# Designing a minibinder against 4-carboxymuconolactone decarboxylase

The target is 4-carboxymuconolactone decarboxylase from Lysinibacillus.

Target sequence: MIFAYGDIYSRPGLDAKKRALVVITAVVTQGATPQTKTHITRGLHAGLTPIEIVEALLQLVPYIGFPRVQNALTIAQQVFQEKQLMVK

Starting binder: NDDDDEDKEMKIQWLKLLIKATTRTIKNNKKILKEVLEEIKEIEEDEDEDEDEEEKEIVKQMLIDYAPKLVSAIPALTKFLKKAIKELAAQ

Predicted complex (target, then binder):
């Protein structure tokens, strides 16, 4: 996808990748497992990489504690495997 | 046999990703904690302020409330990192 903001326009507001991170954060904080899987999947479609998703989840530890983050990491691993992002 | 090799490779790639991400997160949390603790110290050592002591106390209290979150997160992340490294080495 071509981003015109680099040449002519400043980037408008909150782009799709940033919006996905916000929603992932919200559903992980709630402990909403089906929604966590859904929004990690949507985040990948918006262009988030596996490393970006994992770092975003780990960043939550000071705020929501490790148990909920660990559950979210398990869900992320499942999504990445289903989409063959962890295959050689 | 081929399925076992693919499962092992997927686990290895996952562990490498976790190690990379967790290492970066620990470094960042330690940097922030250091900055938070230094700012608390600077506020406490500032003796020549007449005009903004109330603002200093508000900022100091915010930092004091935040620091424990980082203090507790770093050991938890470090334990998680060590487990991931050990598991990768066992592959």

All structures and outcomes here are computed predictions, and none has been tested experimentally.

1. The first variant is T25L/K69H. Binder T25, in the first helix, rests against target L58, and K69, in the second, against target P62. It comes out behind the starting design in the prediction. L25 reaches target Q59 as well, but H69 trades P62 for Y63, and the hydrogen bonds from binder W14 to target Q77 and binder Y66 to target Y63 disappear. Those losses may outweigh the extra contact, so both changes are dropped.

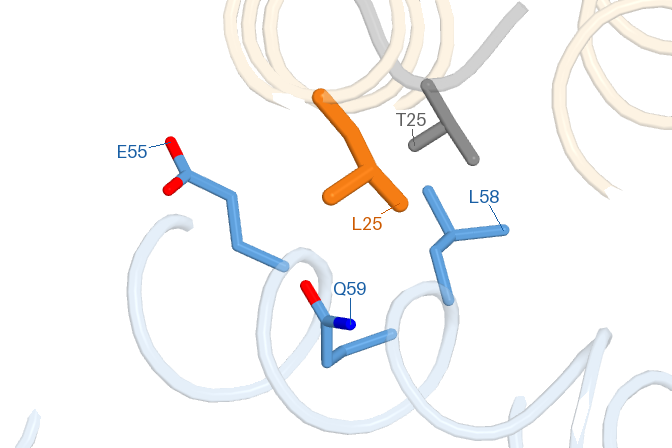
T25L beside target E55, L58 and Q59, with the old side chain in gray, the new one in orange and target residues in blue. The close-ups each come from a single predicted structure, whose polar contacts are dashed; only those that persist from model to model count as bonds in the text.

2. Next is M10Q/Y66L. Binder M10 lies against target Q81, M86 and V87, while Y66 touches and hydrogen-bonds to target Y63. The pair is predicted to stabilize the complex and becomes the best design so far. Q10 keeps the same neighbors and gains a backbone-to-backbone hydrogen bond with target M86, while L66 meets Y63 without a hydrogen bond. The backbone pairing may help anchor the target's terminal loop, though neither change can be credited alone.

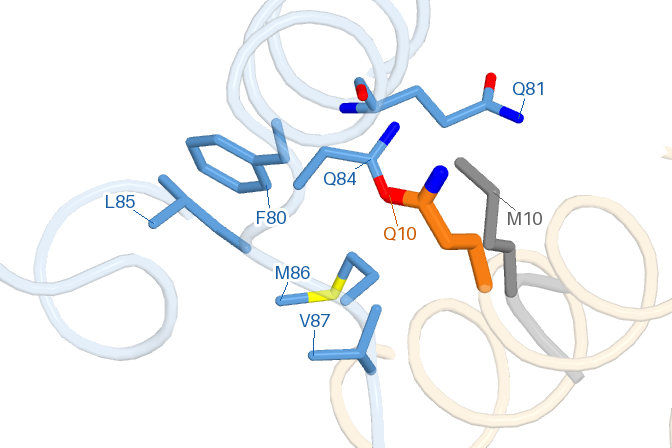
M10Q near target Q81, M86 and V87.

3. E6D/Q10W alters binder E6, which only grazes target Q84, and the newly placed Q10. In the prediction it falls behind the best design so far. D6 has no lasting contact. W10 spreads onto target Q77 and F80 and hydrogen-bonds to the L85 backbone, but the M86 backbone pairing goes, and binder W14 and L18 lose target L73. The bulky ring may be displacing the helix from its seat.

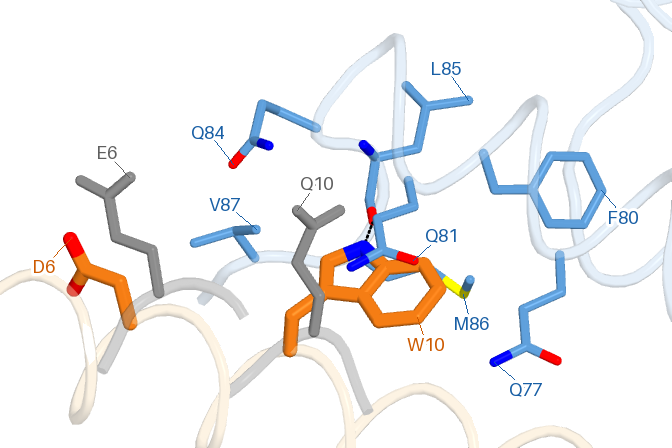
Q10W and E6D with target Q77, F80, Q81 and Q84 through V87.

4. Q13D/L17K replaces binder Q13, which runs along target M86, V87 and K88, and L17, which nestles among target P50, I51, V54 and M86. This variant comes out far behind, and the prediction finds no reliable placement for the binder. There are no contacts to interpret, but putting a charged lysine into a hydrophobic patch is a plausible cause, and the aspartate may add to it.

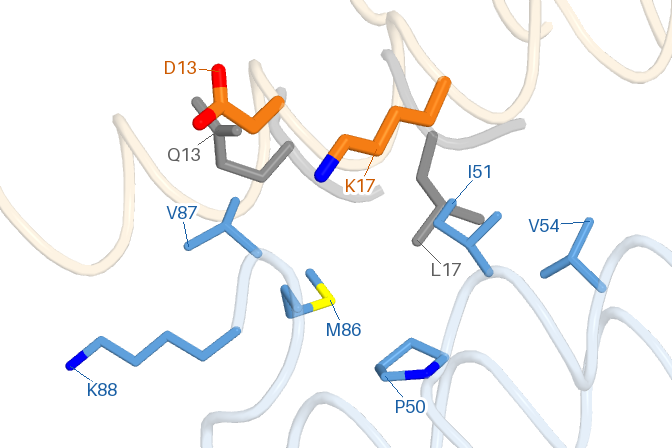
L17K and Q13D with target P50, I51, V54 and M86 through K88.

5. L17V/F80G changes the same leucine along with binder F80, which lies against target F66 and L73. It is predicted to destabilize the complex severely. Both new residues only brush the target, and binder K20 and A21 lose target I51 and V54. Glycine removes an entire aromatic ring and favors helices poorly, so it is the likelier culprit.

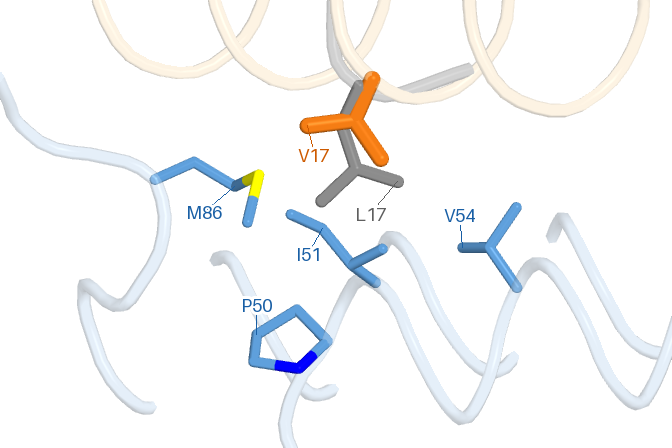
L17V facing target P50, I51, V54 and M86.

6. In T22M/L66R, binder T22 starts out just within reach of target L58, and L66 sits against target Y63. The prediction puts this variant behind. M22 makes only glancing contact with target L58 and F66, as does R66 with P62 and Y63. Binder K69 gains a hydrogen bond to the Y63 backbone, but the first helix loosens at target I51 and V54. Arginine probably covers the tyrosine ring less well than leucine does.

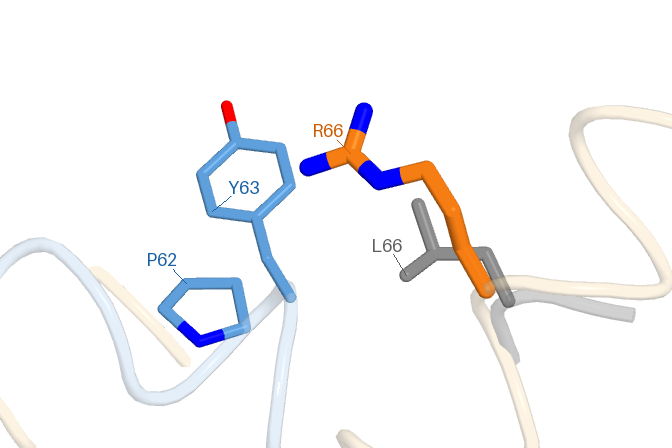
L66R near target P62 and Y63, with the old binder superimposed on the new pose.

7. T25A/F80D revisits binder T25, on target L58, and binder F80, on target F66 and L73. It lands far behind in the prediction. A25 still meets L58, whereas D80 keeps F66 but loses L73, as does binder L18. A carboxylate is costly to bury against nonpolar side chains, and together with variant 5 this suggests that position 80 needs hydrophobic bulk.

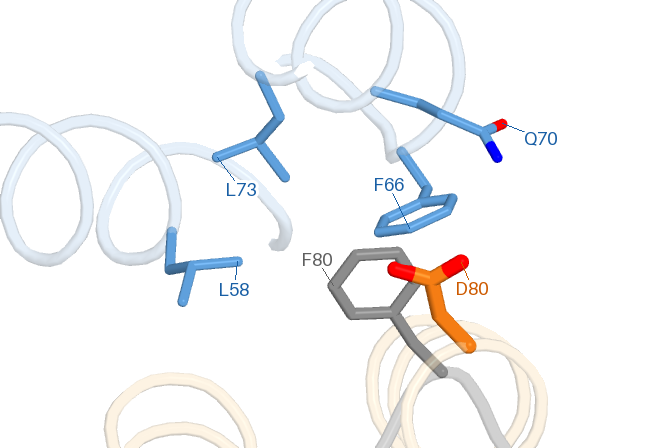
F80D among target L58, F66, Q70 and L73.

8. L18Q/L77S swaps binder L18, which touches target L73, and binder L77, which touches target V61 and F66. A large destabilization of the complex is predicted. Q18 has no consistent contact, and S77 only skims its old partners. Making both residues polar probably strips away hydrophobic burial, and may also loosen the binder's own helix packing.

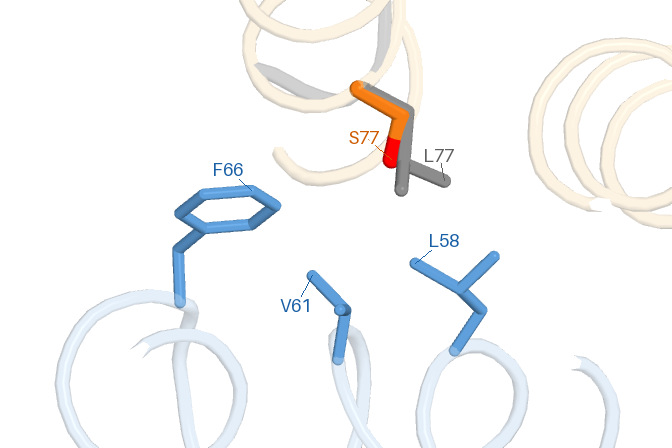
L77S opposite target L58, V61 and F66.

9. N29F/A76V changes two residues with only faint contact, binder N29 near target P62 and A76 near target F66. It comes out ahead in the prediction, and both changes join M10Q/Y66L in the best design so far. F29 now lies against target Q59 and P62, and V76 properly meets F66. Aromatic rings stack well on proline, and both larger side chains seem to cover nonpolar surface that was left open.

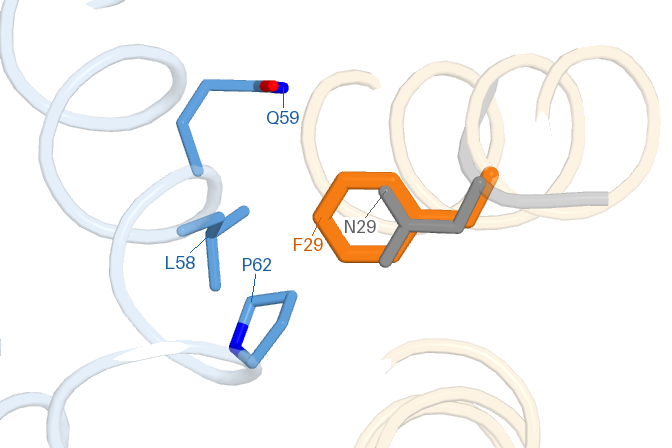
N29F alongside target L58, Q59 and P62.

10. Q13V/W14Q replaces binder Q13, on the target's M86 to K88 stretch, and W14, which contacts target V54, L73, Q77, F80 and M86 and hydrogen-bonds to Q77. This pair is predicted to destabilize the complex. V13 retains only M86, and Q14 only Q77, now bonding to its backbone. A hydrogen bond apparently cannot replace the broad nonpolar face of tryptophan, though the shorter reach at 13 may matter too.

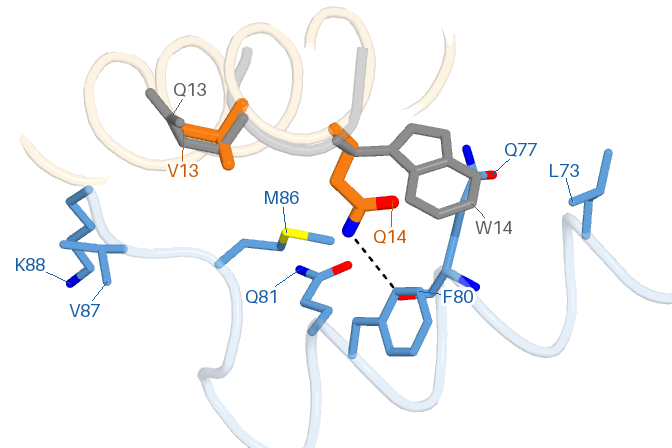
W14Q and Q13V with target L73, Q77, F80, Q81 and M86 through K88.

11. With A21R/K69Y, the residues replaced are binder A21, against target V54, and K69, against target P62. The variant trails by a wide margin in the prediction. R21 reaches target I51 and V54 and forms a salt bridge with E55, but binder R24 loses its own bridge to E55. Y69 stays on P62, while binder L66 leaves target Y63. The salt bridge has merely moved, and arginine may crowd a spot that suits alanine.

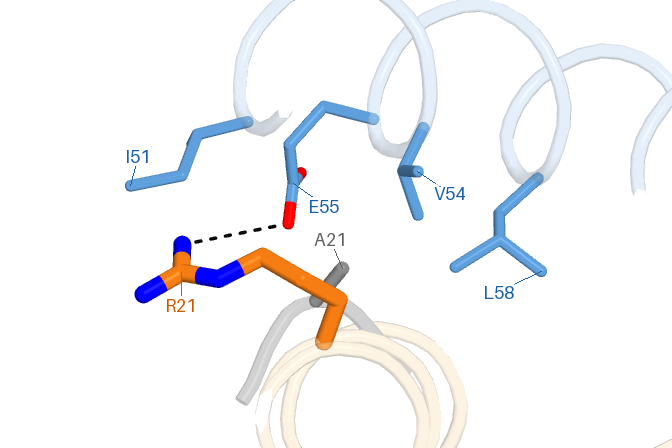
A21R near target I51, V54, E55 and L58.

12. L70I/A73L changes two binder residues that both rest on target P62. It is predicted to destabilize the complex strongly. L73 adds target V61, but I70 has no stable contact, binder K69 comes off P62, and binder W14 loses its hydrogen bond to target Q77. The larger residue at 73 may prop the second helix away from the target, or the branched isoleucine may fit poorly.

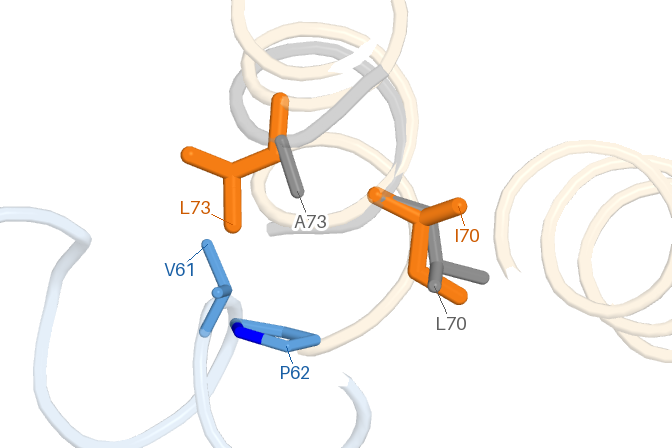
A73L and L70I beside target V61 and P62.

13. K20E/V76I alters binder K20, on target I51, and V76, on target F66. The prediction has it about level, so the best design so far stays as it is. Both new residues keep the same partners. Position 20 probably meets I51 through the nonpolar stem of its side chain, which would explain the tolerance of reversed charge, and isoleucine seems to do valine's job.

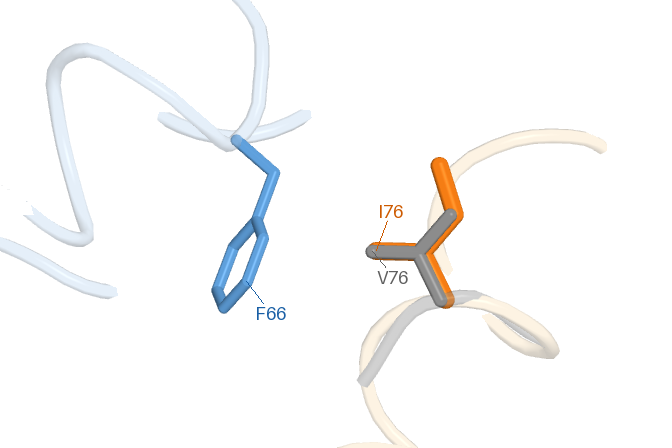
V76I next to target F66.

14. L17M/V76A changes binder L17, among target P50, I51, V54 and M86, and returns V76, on target F66, to alanine. This one comes out behind in the prediction. M17 keeps those neighbors and adds target F80, and A76 still touches F66, but binder A21 loses target V54 and binder L66 loses target Y63. The longer methionine may shift the fit, or alanine may cover F66 less fully.

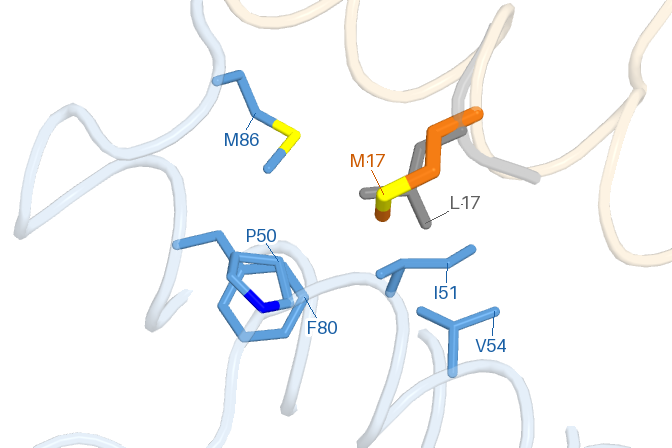
L17M among target P50, I51, V54, F80 and M86.

15. Q13M/K69E replaces binder Q13, along target M86, V87 and K88, and K69, on target P62. A less stable complex is predicted. M13 holds only M86, as valine did, which suggests that glutamine better suits this partly polar loop. E69 still touches P62, so the contacts do not show whether its charge matters.

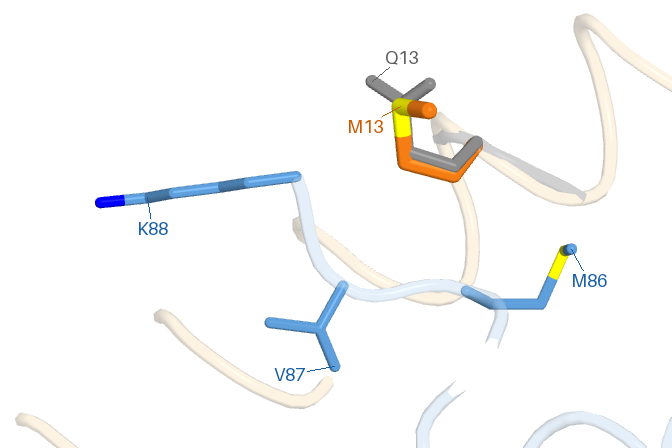
Q13M beside target M86, V87 and K88.

16. F29V/A73K swaps binder F29, on target Q59 and P62, and A73, also on P62. The prediction places it behind the best design so far. V29 loses Q59, and although K73 adds target V61, binder K69 leaves P62 and binder L77 leaves target F66. As in variant 12, a larger residue at 73 may push its neighbors off the surface, and the missing ring at 29 could also contribute.

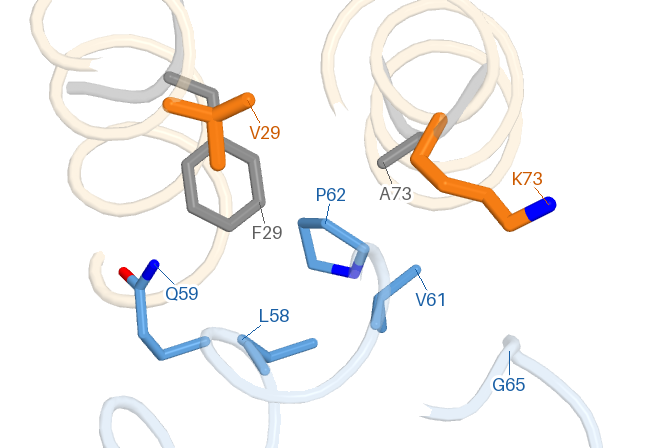
A73K and F29V with target L58, Q59, V61, P62 and G65.

17. L17P/F29V changes binder L17, in the hydrophobic patch around target I51 and V54, and again F29, on target Q59 and P62. It falls far behind in the prediction, with no dependable binding arrangement. Since F29V was part of a milder setback in variant 16, proline is the main suspect. It lacks a backbone NH and would probably distort the first helix right at the interface.

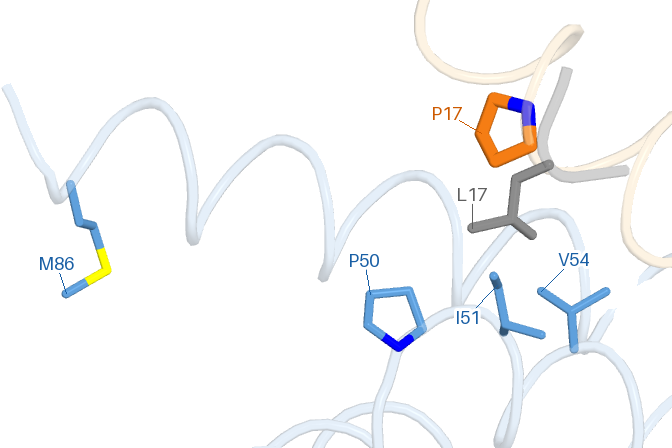
L17P with target P50, I51, V54 and M86.

18. D7F/L17V alters binder D7, which scarcely reaches target Q81, and L17, against target P50, I51, V54 and M86. Predicted stability is essentially unchanged, and the changes are not kept. F7 makes no persistent contact, while V17 loses P50 but holds the rest. A smaller hydrophobic residue thus seems acceptable at 17, which points toward F80G as the main problem in variant 5, although the backgrounds differ.

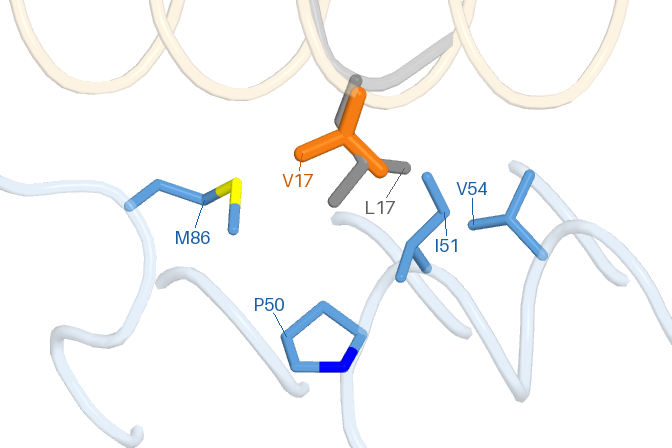
L17V against target P50, I51, V54 and M86.

The best design overall is variant 9, carrying M10Q/N29F/Y66L/A76V. It comes out far ahead of the starting design in the prediction, and its interface is modelled with confidence.

Final binder: NDDDDEDKEQKIQWLKLLIKATTRTIKNFKKILKEVLEEIKEIEEDEDEDEDEEEKEIVKQMLIDLAPKLVSAIPVLTKFLKKAIKELAAQ

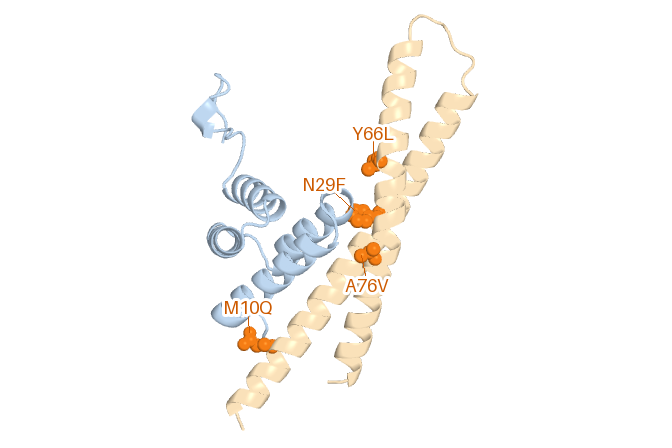
The final complex, with the target in pale blue, the binder in pale orange and side chains that differ from the start as orange spheres.

For this target, the predictions favor a largely hydrophobic face built from two helices, with the caveat that every change was made as part of a pair. On the binder's first helix, they favor tryptophan at 14 against target V54, L73, Q77, F80 and M86, leucine or valine at 17 against target I51 and V54, leucine at 18 by target L73, and an aromatic ring at 29 over target P62. Polar residues suit the margins, with binder Q10 and Q13 along the target's terminal loop and binder R24 paired with target E55.

On the second helix, the favored residues are leucine at 66 against target Y63, K69 and L70 over target P62, and valine or isoleucine at 76, leucine at 77 and phenylalanine at 80 around target F66. Binder positions 21 and 73 appear best kept small. The predictions argue against charge at 17 or 80, polar replacements at 14, 18 or 77, proline or glycine at key helical contacts, and bulky side chains that gain a contact while lifting their neighbors off the target.